The binder covered a mostly helical surface on a MazG nucleotide pyrophosphohydrolase domain-containing protein from Gammaproteobacteria. Aliphatic and aromatic side chains lay there among charged ones, with a short loop contributing a glycine and a phenylalanine. All structures here were predicted, and every verdict on binding was computed from their interfaces rather than measured.

The target sequence was: MQKFGLDSLRSDKYSSLESEIVKEKATTLGRAGKRLQQAVDHYYANIDGAGETHRQSLINEVTDAVWALILQREFSGFCHQNLEWITEHYDVPPEAINRMGKQPHK

The starting design, a helical minibinder of 93 residues, was: MSEEKEKFEKLKEEALEILEKMAEEMKELIEKAKDKLSPADMPILLLALLEFLQSVQVFQEGSNPKKVLDRLKKSKEELEKLIKEFEEKAKKA

This is the structural model for those sequences.
């Protein structure tokens, strides 16, 4: 099955200089998005059996992936409402969102 | 596999075919408008397409694609509106 989405921006249909810039953004955003999806999936797969140290590690991994995706979206030109966009697209656990609000540096 | 899971996977496959067709239509519209748009307008269209395709990737790879579906519909509408606005702008130039 052929992957659809950001991979189609990486096709030969965009062969101009603008196409090369979009391909670079698509690659970077895709990697950050996959990292966040993996962190969220890992959290839900492991959280019910986790001890306190493991629980904090699971939350931190999600929070770090959220910040990484926000950064890449800002570099790509998405300058507003990135956390809202992310929570609309990913099942980010509330604990990871709360951790973002309690750590004021970016 | 439950009947709900089978219906969901079929709906997901149908949605992906529709999204692929929409992406091809948007790429054709951007390509057709490419020579008529200002250098400042083309990056705006490409950013909107990039955001649409980000949502499609999450729909394909995520564990909860139903959550993303409503946002995908909004993103498609926003991109179509933007393309029409820039096509009208290009006709005035």
């Amino acid at each position: 099955m052929q992957k659809f989405g950001l991979d189609s921006l990486r096709s030969d249909k965009y062969s101009s200089l603008e196409s090369e810039i979009v391909k670079e953004k698509a690659t970077t955003l895709g990697r950050a998005g996959k990292r966040l999806q993996q962190a969220v999936d890992h959290y839900y797969a492991n959280i019910d059996g986790a001890g306190e140290t493991h629980r904090q590690s699971l939350i931190n991994e999600v929070t770090d992936a959220v910040w990484a995706l926000i950064l890449q979206r800002e570099f790509s030109g998405f300058c507003h409402q990135n956390l809202e966009w992310i929570t609309e697209h990913y099942d980010v656990p509330p604990e990871a969102i709360n951790r973002m609000g309690k750590q004021p540096h970016k | 596999m439950s009947e709900e899971k089978e219906k969901f996977e079929k709906l997901k496959e149908e949605a992906l075919e529709i999204l692929e067709k929409m992406a091809e239509e948007m790429k054709e519209l951007i390509e057709k408008a490419k020579d008529k748009l200002s250098p400042a307008d083309m990056p705006i269209l490409l950013l909107a397409l990039l955001e649409f395709l980000q949502s499609v990737q999450v729909f394909q790879e995520g564990s909860n694609p139903k959550k993303v579906l409503d946002r995908l519909k909004k993103s498609k509408e926003e991109l179509e509106k933007l393309i029409k606005e820039f096509e009208e702008k290009a006709k005035k130039a």

The first trial put glutamine in place of Glu61, on the binder's second helix, where the glutamate only grazed the target's Lys34 and Gln37. Computed binding held about level, and the edit was not kept. The pose shifted, and the glutamine lay against both residues while hydrogen bonding to the target's Tyr90 and Gly30 backbone. Those bonds may only have repaid the cost of taking polar groups out of water.

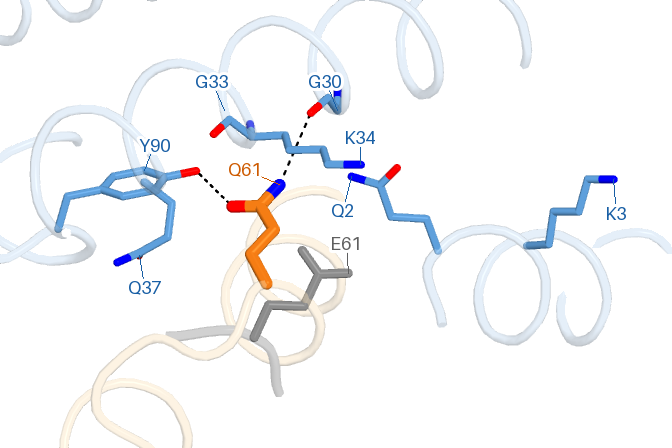
Glutamine in place of Glu61 near target Gly30, Lys34, Gln37 and Tyr90, with the old side chain gray, the new one orange and the target's residues blue. Only one of the repeated predictions is pictured each time, with dashes for its possible hydrogen bonds; only those that persist from model to model count as bonds in the text.

Next came glutamate in place of Lys27, a first-helix residue resting on the target's Ser8, together with glycine in place of Gln60, a second-helix residue with no consistent partner. The pair came out far behind in the prediction and was dropped. No reliable pose emerged, and this trial alone could not separate the charge reversal from the glycine.

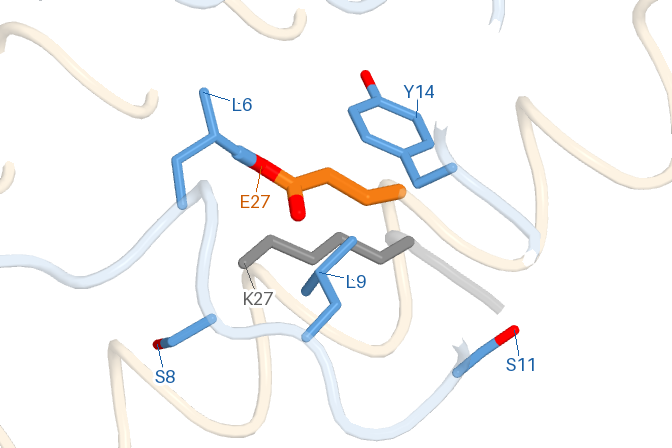
Glutamate in place of Lys27, near target Ser8, Leu9 and Tyr14.

Glycine in place of Gln60 was then tried alone, removing a side chain that had no regular contact with the target. Computed binding again went down steeply, with no dependable pose, so the glycine sufficed to account for the previous loss. Since glycine makes a backbone more flexible, it probably destabilized the helix bearing most of the interface.

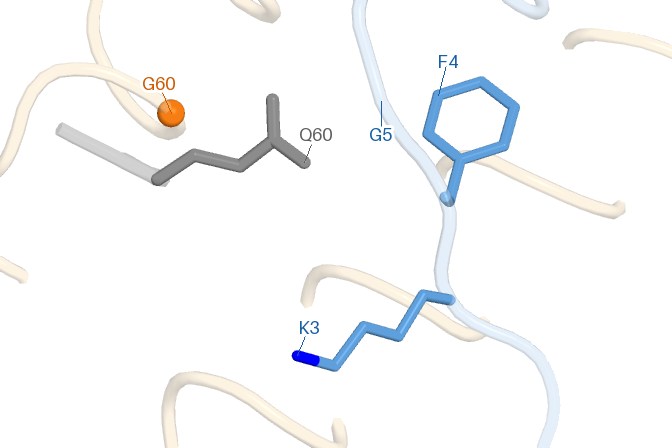
Glycine in place of Gln60, beside target Lys3, Phe4 and Gly5.

The fourth trial combined glutamate in place of Gln54 with leucine in place of Arg71. On the second helix, Gln54 had touched the target's Leu29 and Trp85 and hydrogen bonded to its Arg73. On the third, Arg71 had formed a salt bridge with the target's Glu88 and leaned on its His89. Computed binding went up, and this became the working design. Glu54 kept the same neighbors and made a salt bridge with Arg73, while Leu71 lay against Glu88 and His89. Adding a complementary charge without changing shape was a plausible source of the gain, though the leucine's nonpolar contact could also have contributed.

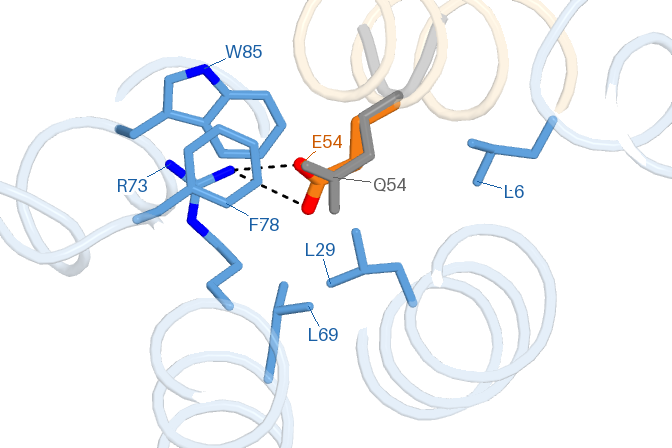
Glutamate in place of Gln54, among target Leu29, Arg73, Phe78 and Trp85.

In that design the binder's Glu61 lay against the target's Lys34 and formed a salt bridge with it. With valine in place of Glu61, the variant fell far behind in the prediction and was set aside. It could not be placed on the target with any certainty. Losing the charge pair, along with valine's modest taste for helices, may have been too costly in this setting.

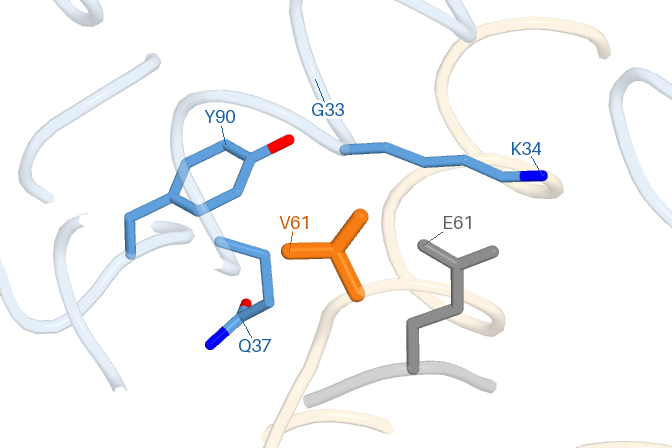
Valine in place of Glu61, laid onto the earlier design's pose near target Lys34, Gln37 and Tyr90.

Serine in place of Glu61, removing the same salt bridge, was paired with valine in place of Leu47, a second-helix residue that covered Gly77 and Phe78 in the target's loop. Computed binding went down, and neither edit stayed. Val47 reached only Phe78, Ser61 just brushed the target's Gln37, and the binder's Val56 lost touch with the target's Phe4. Both shorter side chains gave up contact, so either could have been responsible.

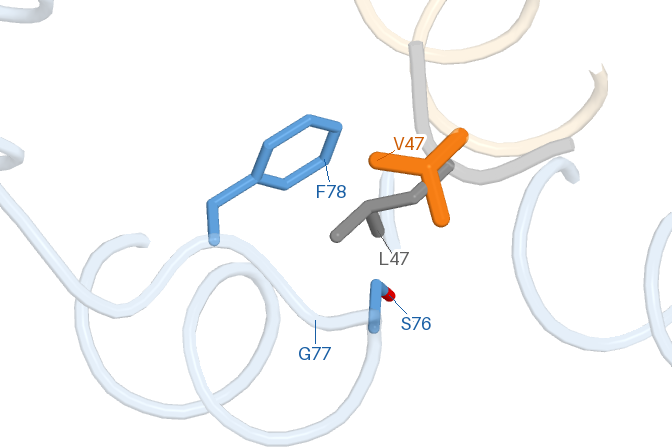
Valine in place of Leu47, beside target Ser76, Gly77 and Phe78.

The seventh trial put valine in place of Leu50 and aspartate in place of Glu54. Leu50, midway along the second helix, had nestled among the target's Lys25, Ala26, Leu29 and Phe78, one turn from the bridge between Glu54 and the target's Arg73. The prediction put this variant far behind the working design and gave no trustworthy pose. Each edit preserved chemical character while removing a carbon, suggesting that reach mattered at one or both positions.

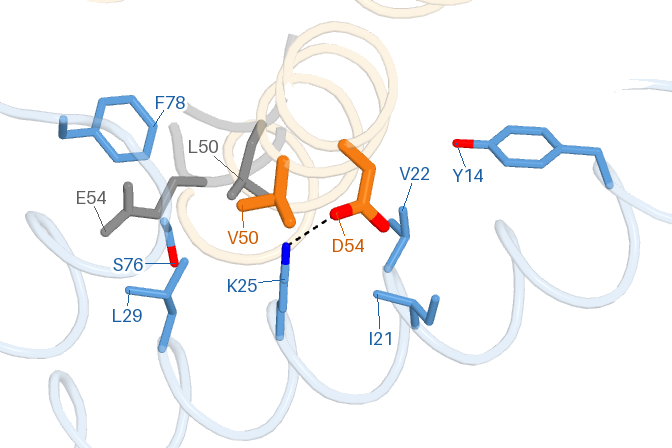
Valine in place of Leu50 and aspartate in place of Glu54, with target Val22, Lys25, Leu29 and Phe78.

Serine in place of Leu46 came next, with tyrosine in place of Glu54. The second-helix leucine had touched the target's Val22, and the glutamate its Leu29, Arg73 and Trp85. There was a large drop in computed binding, and no convincing complex formed. Serine offered the valine little nonpolar surface, while tyrosine brought a bulky neutral ring to a charged site, and either might have done the damage.

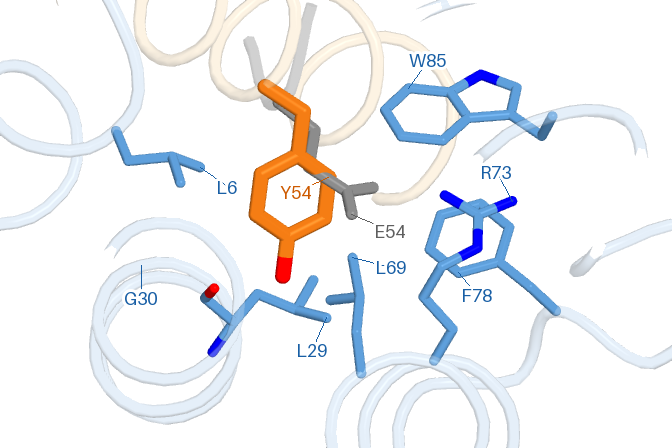
Tyrosine in place of Glu54, laid onto the earlier design's pose among target Leu29, Arg73, Phe78 and Trp85.

Tyrosine in place of Glu54 was also tried with asparagine in place of Leu71, altering the partners of the target's Arg73 and of its Glu88 and His89, respectively. This variant came out far behind in the prediction too, its position unresolved. The tyrosine shared by both discarded variants was the natural suspect, although it was never tested alone.

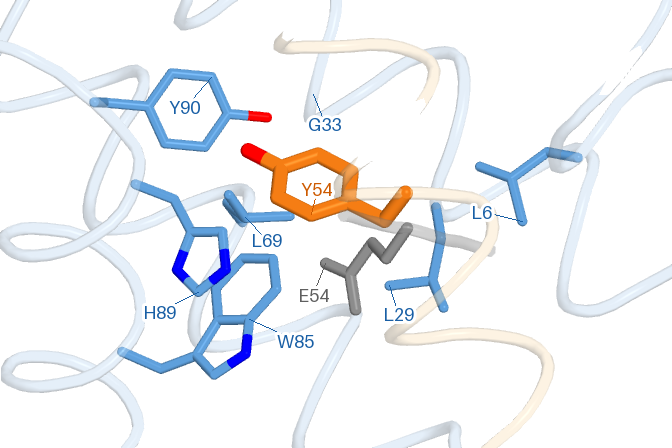
Tyrosine in place of Glu54, overlaid on the earlier design's pose with target Leu29, Trp85, His89 and Tyr90.

The tenth trial made a single edit, tyrosine in place of Leu50, in the hollow lined by the target's Lys25, Ala26, Leu29 and Phe78. Computed binding went down sharply, leaving no reliable contacts to inspect, and the leucine stayed. The hollow probably lacked room for a rigid ring or a partner for its hydroxyl. Together with the earlier valine variant, this suggested a site fitted closely to leucine.

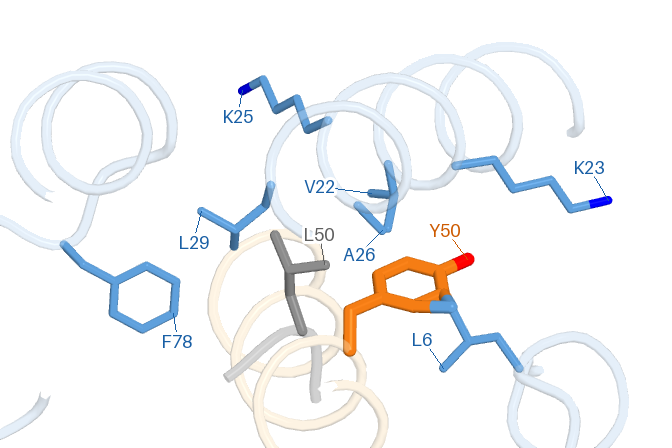
Tyrosine in place of Leu50, among target Val22, Lys25, Ala26, Leu29 and Phe78.

Threonine in place of Glu20 was then combined with tyrosine in place of Glu51. Glu20, on the first helix, had rested on the target's Phe4. Glu51, on the second, had made a salt bridge with the target's Arg73, lain against its Phe78 and Trp85, and hydrogen bonded to that tryptophan. In the prediction the pair trailed by a wide margin, without a settled pose. Tyrosine could hardly have reproduced all the carboxylate's roles, though a cost from the threonine could not be excluded.

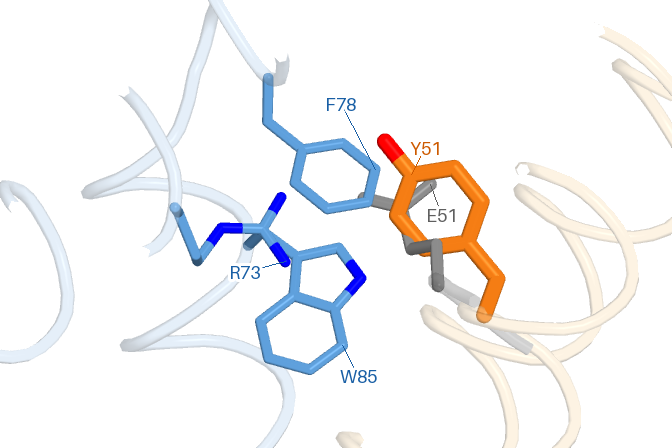
Tyrosine in place of Glu51, laid onto the earlier design's pose beside target Arg73, Phe78 and Trp85.

Another trial put leucine in place of Glu51, at the same polar and aromatic cluster, and glutamate in place of Leu71, which touched the target's Glu88 and His89. Computed binding fell far below that of the working design, which was retained. With no credible pose, two explanations remained open: leucine could supply neither the salt bridge nor the hydrogen bond, and the new glutamate may have repelled Glu88.

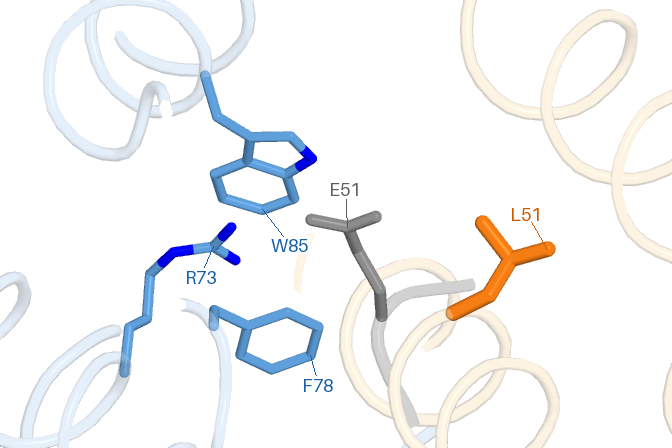
Leucine in place of Glu51, overlaid on the earlier design's pose with target Arg73, Phe78 and Trp85.

Arginine in place of Lys12 changed a first-helix residue that had no lasting contact with the target. Computed binding was essentially unchanged, so the lysine remained. The arginine found no partner either, as suited a conservative exchange away from the interface. Elsewhere the binder's Ile30 met the target's Tyr14, and the binder's Leu50 parted from the target's Phe78.

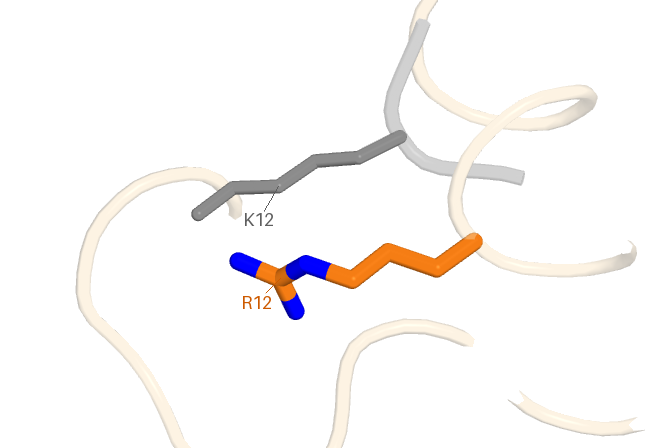
Arginine in place of Lys12, with no target residue close enough to be drawn.

The fourteenth trial brought phenylalanine in place of Leu46, which touched the target's Val22, and arginine in place of Gln60, which by then skimmed its Gln2 and Phe4. The variant came out ahead in the prediction and became the working design. Phe46 spread across the target's Glu18, Ser19 and Val22, whereas Arg60 had no regular partner. The binder's Leu50 and Leu53 gained contacts with the target's Val22 and Ala26, respectively, while its Val56 left Phe4 and its Gln57 lost a hydrogen bond to the target's backbone. The ring's broader coverage seemed the likelier cause, but the edits were not separated.

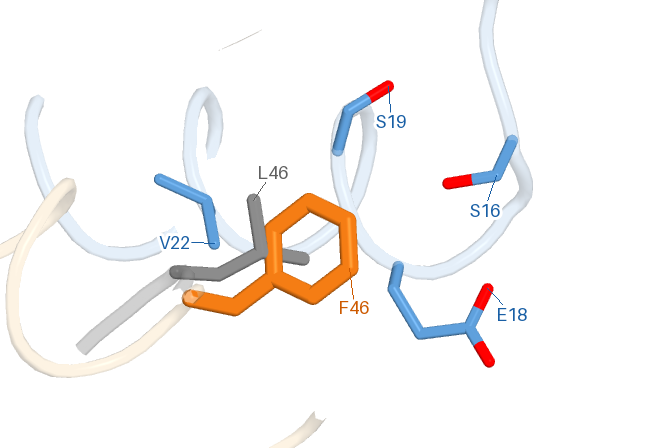
Phenylalanine in place of Leu46, beside target Glu18, Ser19 and Val22.

Isoleucine in place of Leu16, on the first helix, and leucine in place of Arg60 then changed two residues without persistent target contacts. Computed binding went down a long way, and both edits were discarded. There was no secure pose, and the earlier contacts did not explain the loss. An effect on the binder's own fold was possible.

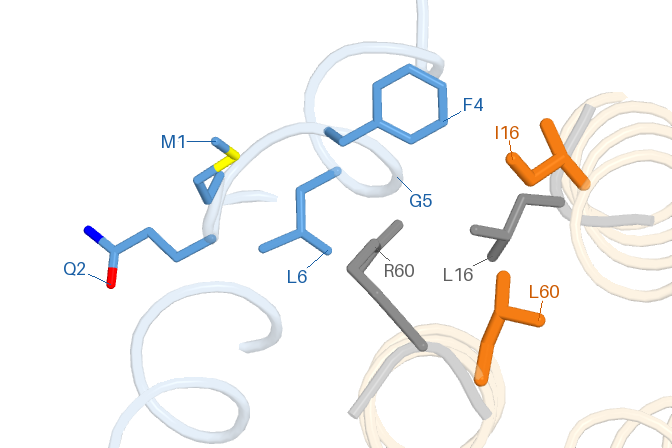
Leucine in place of Arg60 and isoleucine in place of Leu16, laid onto the earlier design's pose near target Gln2, Phe4 and Leu6.

Valine in place of Glu61 was tried again, now in a working design where the glutamate touched the target's Lys34 without a salt bridge. Computed binding went up, and the edit was kept. Val61 lay against the target's Lys34 and Gln37, and the binder's Val58 gained contact with the target's Trp85. The same edit had been strongly disfavored before Phe46 and Arg60 arrived. Perhaps they had reseated the helix so that valine could meet the hydrocarbon parts of those polar side chains with no charge pair to sacrifice.

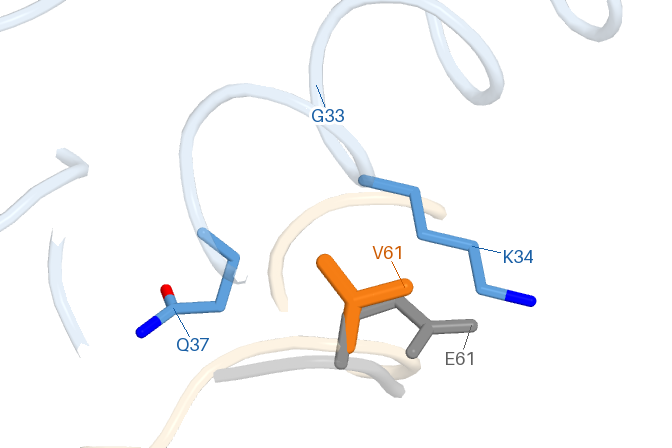
Valine in place of Glu61, near target Gly33, Lys34 and Gln37.

That design was the best overall, far ahead of the start in the prediction and with a confidently modelled interface. It carried Phe46, Glu54, Arg60, Val61 and Leu71, and its sequence was: MSEEKEKFEKLKEEALEILEKMAEEMKELIEKAKDKLSPADMPILFLALLEFLESVQVFRVGSNPKKVLDLLKKSKEELEKLIKEFEEKAKKA

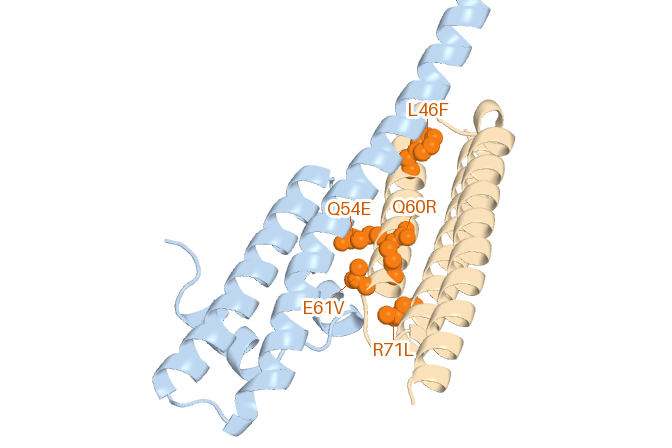
The whole final complex, with the target pale blue, the binder pale orange and the side chains that differ from the start as orange spheres.

Against this target, the predictions favored a binder whose second helix carried most of the interface. Its preferred nonpolar face had an aromatic ring at position 46 over the target's Glu18 and Val22, leucine at 47 against the target's loop, and leucine at 50 between the target's Val22, Leu29 and Phe78, supported by the binder's Leu53 and Val58. Beside that face, the predictions favored glutamates at 51 and 54, which in the final complex made a hydrogen bond to the target's Trp85 and a salt bridge to its Arg73, respectively. Leucine at 71 suited the target's Glu88 and His89, at least alongside the binder's Glu54, and valine at 61 was favored only once Phe46 and Arg60 were present.

The predictions argued most directly against glycine at binder position 60 and tyrosine at 50. Less certainly, because the edits came in pairs, they also disfavored shorter side chains at 46, 47, 50 or 54, and neutral ring or aliphatic replacements for the two glutamates facing the target's Arg73 and Trp85.